Side-chain edits at the interface of a minibinder and TerB

The target is the tellurite resistance protein TerB from Enhygromyxa salina, or possibly one domain of it, with the sequence: MAERDRILASLRVWVATAWADGTIADPERAALRRLIGYAQISEAEKAEAQTWLDSPINLEVGDLHELSLVRRQFIYRVAAALTRVDDNVDSAERALLDKLRAALDVDPGEAAEPDPE

The starting design is a helical minibinder of 65 residues: MSEAVEELLEELKKLEGKSEEDVVFAAVFAVLRVFTRYRHRLSPEEREKLEKIADKYLDRFFEFL

Computed backbone of the complex, before any changes:
Amino acid sequence: MAERDRILASLRVWVATAWADGTIADPERAALRRLIGYAQISEAEKAEAQTWLDSPINLEVGDLHELSLVRRQFIYRVAAALTRVDDNVDSAERALLDKLRAALDVDPGEAAEPDPE
Amino acid sequence: MSEAVEELLEELKKLEGKSEEDVVFAAVFAVLRVFTRYRHRLSPEEREKLEKIADKYLDRFFEFL
């Protein structure tokens, strides 16, 4: 899987996760818009990804499940962190994060935090 | 006095001693949280300063994918 394809697929997963309850909160939308703007992808790909913020998309991991554990775990860490940007993680977001964790086959651990204290 | 820039710098100080991946991850999300918290109160100058700080980490962030 080419690097740009991995980036675009990861962005799609993060946006889909944000749509968990059928809406994206303004803080989470702002964060996703900024991440898309910084991504190492073409301008056409950025424009496409920005349209994903306009209506709900389905969570589909595609070929991301074939990546190394480290990469799959990083993708999950980002999704979980994005849901906390607006200070509110509801049951729909938690359920979709569980689905994402299963689809990526990653350890649910302590959200992969480096400080176990 | 720029509350947003000070908050970001305080968050970045806490990252000393962590692995590169953990530093980059935490720094990016600190940036995103600060932009989110202050989204209605940033001057163009403050936004530019925050973006310059963010650039140091966001290129590395996407290299972990």

The site is mostly helical. The target's I7, W14, L35, Y38, F74, V78, A81 and L82 provide a largely hydrophobic surface, accompanied by the arginines R6, R34, R71 and R77. From its second helix the binder sets F25, F29, L32, F35 and T36 against the target, while E21 and D22 form salt bridges with target R77. Its third helix contributes L58, F61, F62 and F64, and its chain ends with L65 against target W14 and its neighbours. All structures and changes in binding described here are computed predictions, and none comes from a measurement. Each variant is made from, and compared with, the best design so far, called the parent sequence.

The first variant combines F25->W, F35->L and F62->G, and is predicted to bind far worse. In the parent sequence, F25 lies against target F74, R77, V78 and A81, F35 against target R34, and F62 against target I7, L35, Y38 and A39. The variant cannot be placed reliably. Glycine removes a large hydrophobic side chain and tends to destabilize helices, a plausible cost, though the edits cannot be separated.

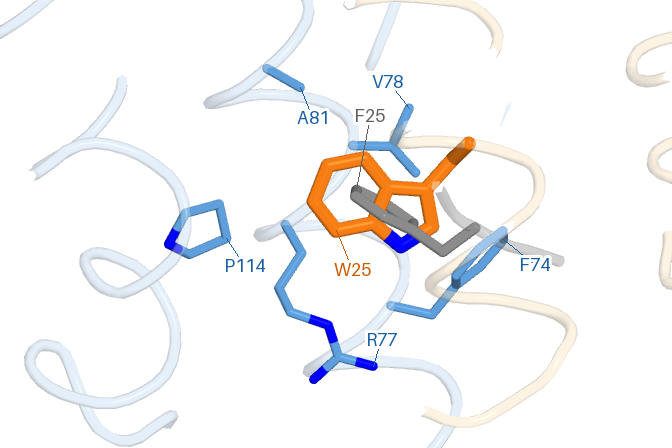
Binder edit F25->W beside target F74, R77, V78 and A81, with the old side chain gray, the new one orange and target residues blue. Dashes in these pictures mark polar contacts in a single prediction; the text counts only contacts that most of the models share.

Together, L32->Y, R47->M and L58->M are expected to hurt. Tyrosine at binder position 32 keeps the contacts with target A31 and R34 but loses L35, perhaps because the ring fits less well than leucine. The binder's M58 still meets target Y38, and M47 removes a positive charge near target R34, but any relief from repulsion does not rescue the combination.

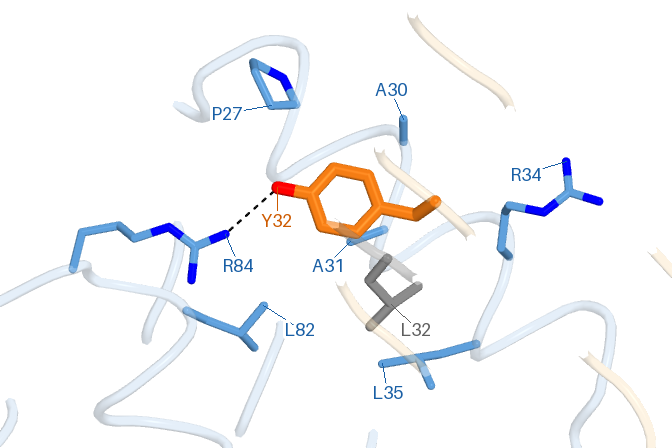
Binder edit L32->Y with target A31, R34 and L35.

With F35->Y, T36->S and L65->I, the design is predicted to bind worse. Before editing, binder F35 touches target R34, T36 touches target P27, and L65 sits among target I7, S10, W14, F74 and I75. Although each substitution is chemically modest, no dependable arrangement of the complex emerges, and the cause remains open.

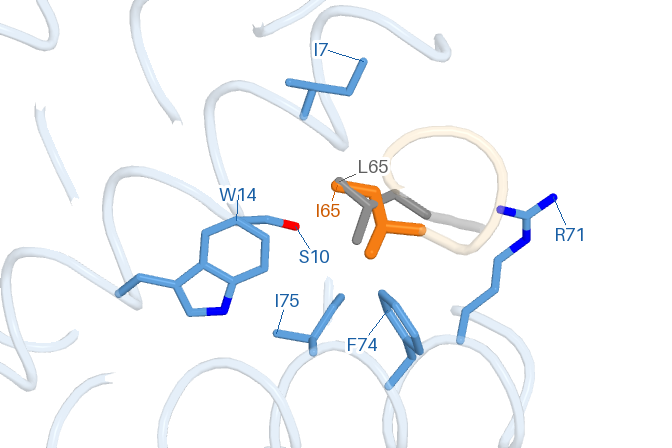
Binder edit L65->I among target I7, W14, F74 and I75.

A variant carrying K18->R, F29->E, R47->E and F62->Y is predicted to bind worse. The binder's E29 and E47 form salt bridges with target R84 and R34 respectively, and its Y62 hydrogen bonds to the backbone of target L35, while R18 in the binder's loop makes no lasting contact. However, the packing of F29 against target V78, A81 and L82 disappears, as does that of E21 against target F74. The new polar interactions may be a poor exchange for buried hydrophobic surface.

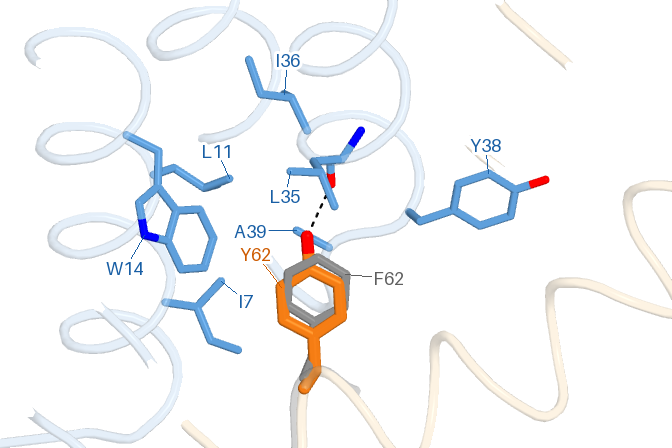
Binder edit F62->Y near target I7, L35, Y38 and A39.

The edits F35->Q, R39->Y, F62->V and F64->M are expected to hurt as a set. They remove the binder's rings from target R34, from the patch around target I7 and Y38, and from target F74, whereas binder R39 has no stable contact to lose. Reduced aromatic packing is a reasonable suspicion, but the variant's position on the target is too uncertain to confirm it.

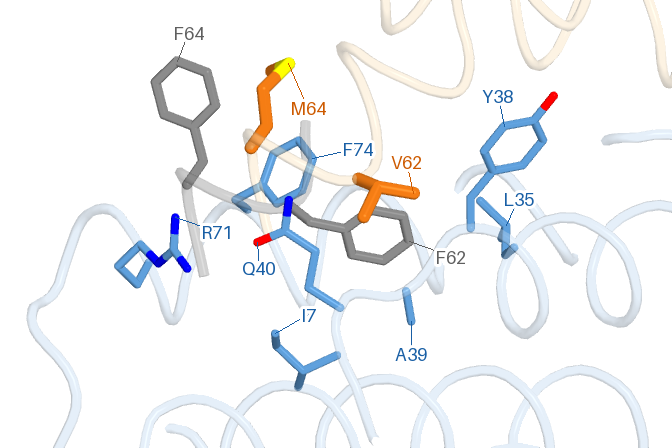
Binder edits F62->V and F64->M with target I7, Y38 and F74.

Combining F25->M, F35->L and E63->M leaves predicted binding about the same, and the parent sequence is retained. Binder M25 keeps target R77 and V78 but no longer reaches F74 or A81. The binder's L35 and M63 make no persistent contact, and its L32 parts from target L35. New interactions may offset these losses: binder R37 and D55 form salt bridges with target D87 and R34 respectively, and binder E51 comes against R34.

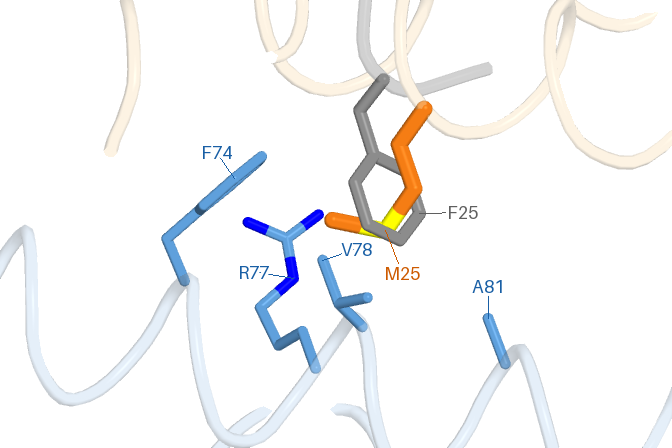
Binder edit F25->M facing target F74, R77, V78 and A81.

The variant with K14->R, R33->K, T36->H and L58->E is predicted to bind far better. Where binder T36 touches only target P27, the larger histidine also reaches D26. Binder E58 preserves the contact with target Y38 and adds a salt bridge to R34, while the binder's R14 and K33 do not engage the target steadily. Positions 36 and 58 are therefore the visible candidates, although neither edit is isolated. All four edits are carried into the new parent sequence.

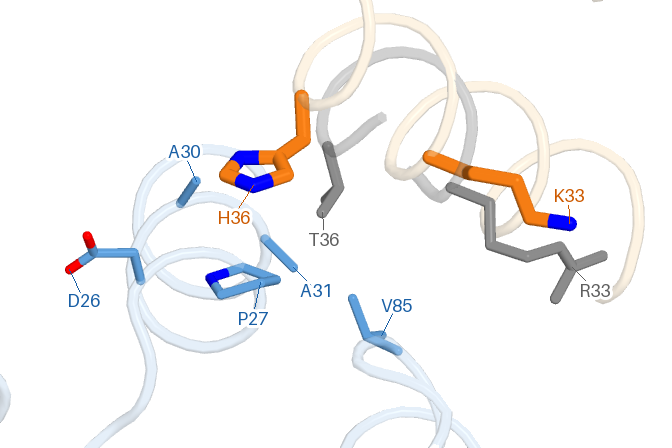
Binder edits T36->H and R33->K with target D26, P27, A30 and V85.

Adding E6->R, D55->K and L65->V is expected to help, and this variant becomes the parent sequence. The binder's terminal valine keeps the backbone hydrogen bonds to target R6 and R71 and the packing against W14, F74 and I75, but gives up I7 and S10. Binder K55 lacks the aspartate's hydrogen bond to target Y38, and binder position 6 stays out of the interface. Elsewhere, binder F61 gains target Y38 and binder F62 gains target L11 and W14, while L32 and F62 lose target L35 and H36 loses target D26. The rings may settle more favorably, but no single edit can be credited.

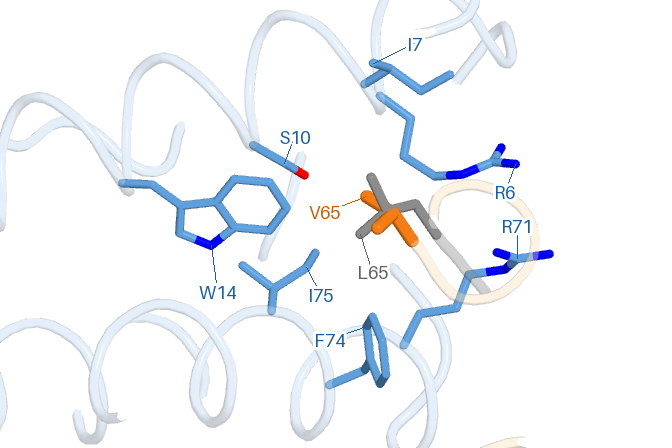
Binder edit L65->V with target R6, W14, R71, F74 and I75.

Introducing L32->Y, F61->M and F64->G gives a design predicted to bind much worse. In the parent sequence, L32 meets target A31 and R34, F61 lies among target W14, L35, Y38, F74 and V78, and F64 rests on target F74. No trustworthy complex is obtained for the variant, so the loss of both rings beside target F74 is only a possible explanation.

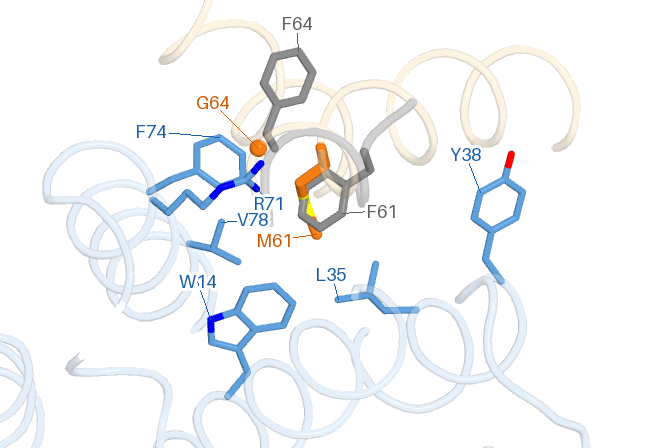
Binder edits F61->M and F64->G near target W14, F74 and V78.

On its own, A54->I is expected to hurt greatly. The binder's alanine only grazes target R34, and the isoleucine only grazes target Y38. The visible changes lie elsewhere: binder E58 loses its salt bridge to target R34, binder F61 leaves target Y38, and binder R47 approaches the like charge of R34. A bulky, beta-branched residue may disturb the third helix or its seating, even with little direct contact.

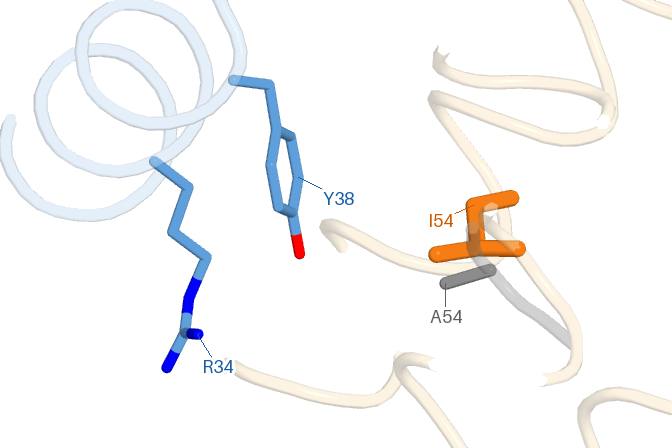
Binder edit A54->I beside target R34 and Y38.

The single edit F61->L yields a variant predicted to bind far worse. Leucine retains target L35 and F74 but loses W14, Y38 and V78. Binder L32 also leaves target R34, and binder E63 loses a backbone hydrogen bond to target R71, with new packing by binder H36 and F62 failing to compensate. Hydrophobicity alone seems insufficient at position 61, which appears to need the reach and flat face of phenylalanine.

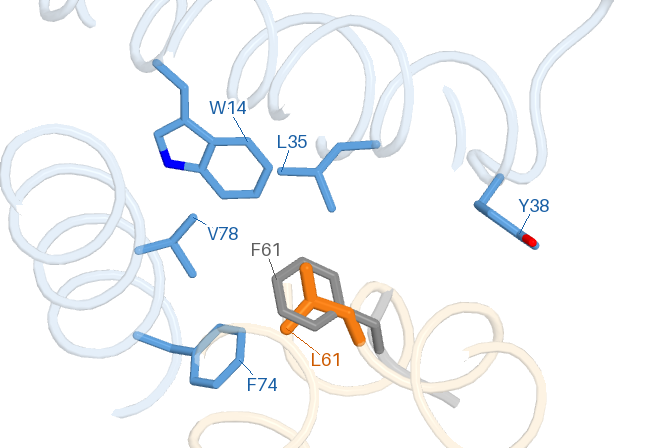
Binder edit F61->L among target W14, L35, Y38, F74 and V78.

Taken together, F29->Y, E58->L, F61->I and E63->R are expected to hurt severely. The binder shifts on the target, with Y29 against target A81 and R84 and away from V78, L82 and V85. Binder I61 loses target L35 and Y38, which binder L58 touches while lacking the glutamate's salt bridge, and binder R63 only brushes target R71. With the whole interface moving, the loss cannot be assigned to one position.

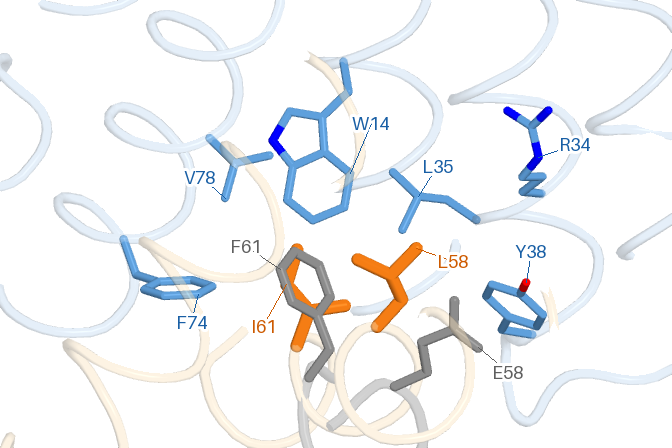
Binder edits F61->I and E58->L with target W14, R34, L35 and Y38.

With F29->Y alone, the design is predicted to bind worse. The tyrosine hydrogen bonds to the backbone of target A81 and R84 and still touches A81 and V85, but it loses V78 and L82. Satisfying the hydroxyl may draw the ring off the hydrophobic surface. This reading fits the earlier glutamate and tyrosine variants at binder position 29, which also lose target V78 and L82.

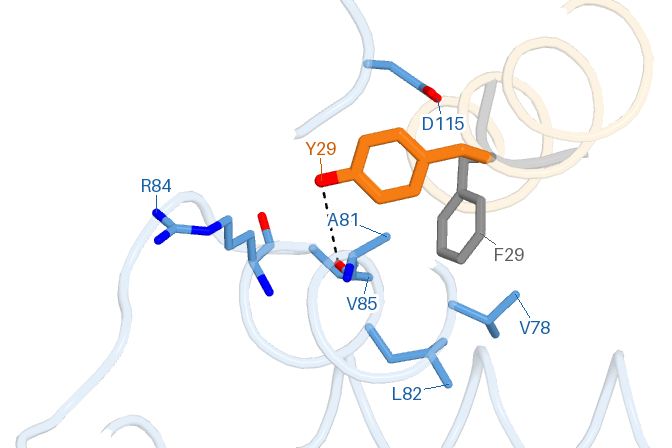
Binder edit F29->Y near target V78, A81, L82, R84 and V85.

The edit F62->M is expected to hurt. Methionine keeps target I7, Y38 and A39 and adds Q40, but does not reach L11 or W14. Although binder V65 gains target I7, binder F61 loses target W14 and Y38, and binder F29 loses target V78. A flexible chain probably fills this space less well than a rigid ring, with consequences for the packing around it.

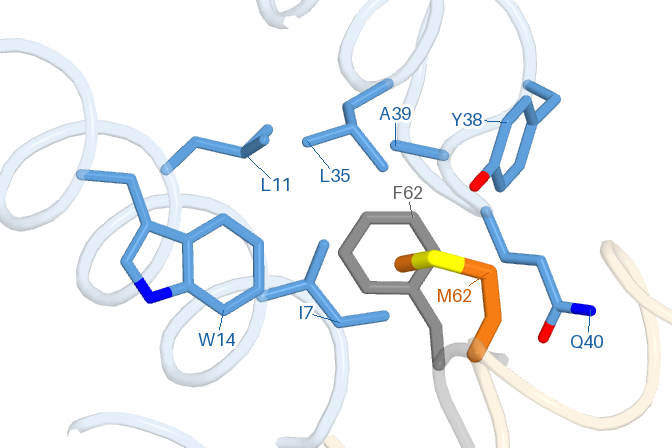
Binder edit F62->M with target I7, L11, W14, Y38 and Q40.

A variant bearing F25->D, F35->E, E58->D and F64->V is predicted to bind far worse. It replaces the binder's rings on target R34 and around target F74, and shortens the acid at position 58. Its placement is unresolved. Aspartate at binder position 25 would have target R77 nearby, but would also face F74, V78 and A81, where burying a charge is likely to be costly.

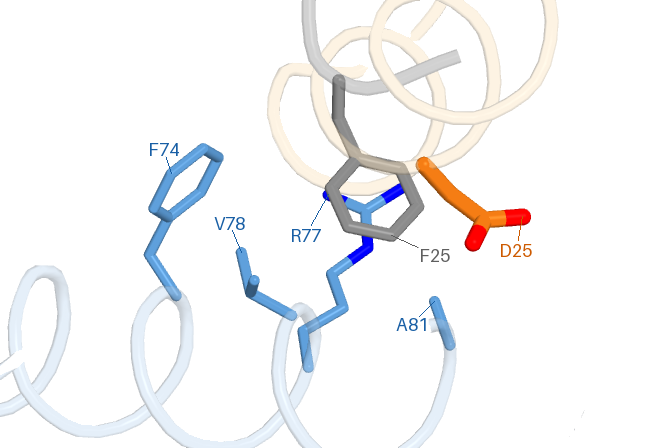
Binder edit F25->D, laid onto the parent sequence's pose, with target F74, R77, V78 and A81.

The charge reversal E58->K is predicted to make the design bind better, and it enters the parent sequence. Lysine stays against target Y38, as leucine, methionine and glutamate do at this position, but the salt bridge to target R34 is gone and so appears dispensable. Binder L32 regains target L35 and binder H36 gains target A30. Against this, binder F61 loses target W14 and Y38, binder F62 loses target L11, and binder R47 nears the positive R34. These mixed changes do not clearly explain the improvement.

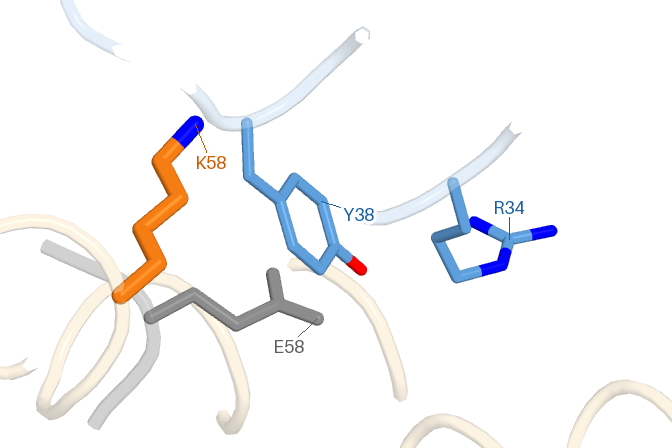
Binder edit E58->K beside target R34 and Y38.

The combination of F25->D, F35->W, E51->N and F64->Y is expected to hurt greatly. In the parent sequence, E51 forms a salt bridge with target R34 and both hydrogen bonds to and lies against target Y38. Asparagine cannot supply that charge, aspartate again replaces the ring facing target V78, and the binder's rings on target R34 and F74 grow larger. Any of these could contribute, since the variant has no well-defined bound position.

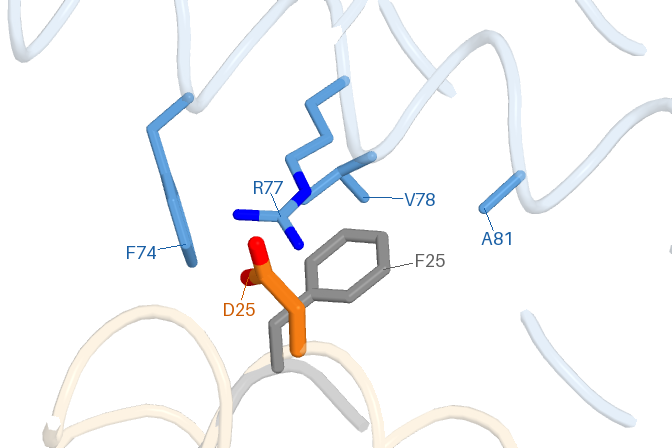
Binder edit F25->D superimposed on the parent sequence's pose, near target F74, R77, V78 and A81.

With F25->Y, H36->M, F61->Y and F62->L, the binder is predicted to bind much worse. The edits add hydroxyls to rings that face target F74 and V78, replace the histidine on target D26, P27 and A30, and shrink the side chain beside target I7 and W14. Polar groups on a nonpolar surface may be part of the cost, but the new contacts cannot be modelled with confidence.

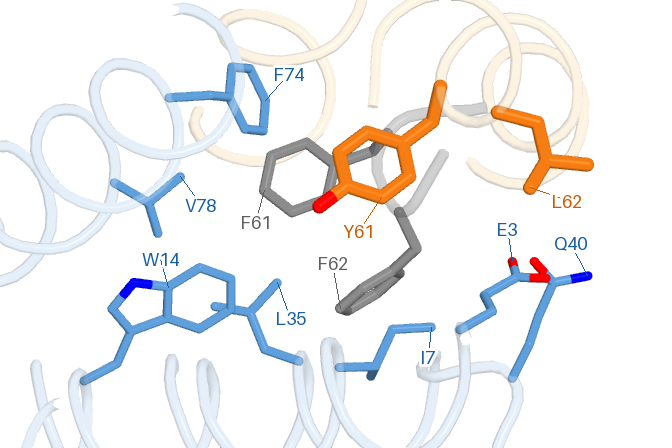
Binder edits F62->L and F61->Y, laid onto the parent sequence's pose, with target I7, W14, L35 and F74.

The variant made by V28->L, R47->K, F61->H and F62->Y is predicted to bind far worse. Binder V28 has only marginal contact with target L35, and lysine at position 47 preserves the positive charge that lies near target R34. The remaining edits make the binder's F61 and F62 positions more polar where they face target W14, L35 and V78. That could account for the result, although no reliable complex is available to show it.

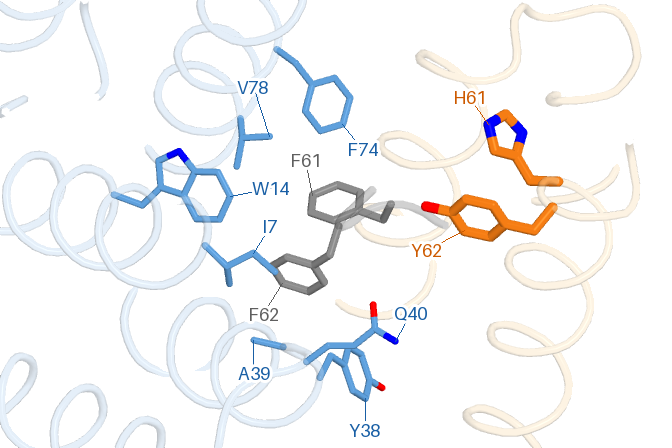
Binder edits F62->Y and F61->H superimposed on the parent sequence's pose, with target W14, Y38, F74 and V78.

The best design overall carries E6->R, K14->R, R33->K, T36->H, D55->K, L58->K (by way of glutamate) and L65->V. It is predicted to bind far better than the starting design, with a confidently modelled interface, and its sequence is: MSEAVRELLEELKRLEGKSEEDVVFAAVFAVLKVFHRYRHRLSPEEREKLEKIAKKYKDRFFEFV

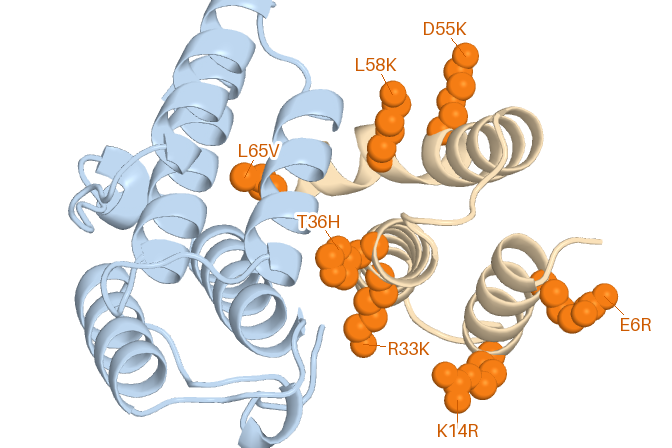
The whole final complex, with the target pale blue, the binder pale orange and the side chains that differ from the start as orange spheres.

The predictions favor a binder that covers the hydrophobic surface of TerB with phenylalanines. The evidence is most direct for binder F61 on target L35, F74 and V78, binder F62 on target I7, W14, L35, Y38 and A39, and binder F29 on target V78, A81 and L82, since a lone replacement of each is expected to hurt. The binder's F25, L32, F35 and F64 extend this surface, but are edited only in combinations, and one variant tolerates methionine at 25 with leucine at 35.

Around that core, the favored binder has a small alanine at 54, histidine at 36 against target D26, P27 and A30, lysine at 58 along target Y38, and a terminal valine with backbone hydrogen bonds to target R6 and R71. Its E21 and D22 pair with target R77, and its E51 with target R34, though their individual contributions are untested. The predictions argue against smaller or more polar side chains at binder positions 29, 61 and 62, against isoleucine at 54 and, less directly, against aspartate at 25 or glycine in the third helix. They give no support to trading the packing of the core rings for an added hydrogen bond or salt bridge.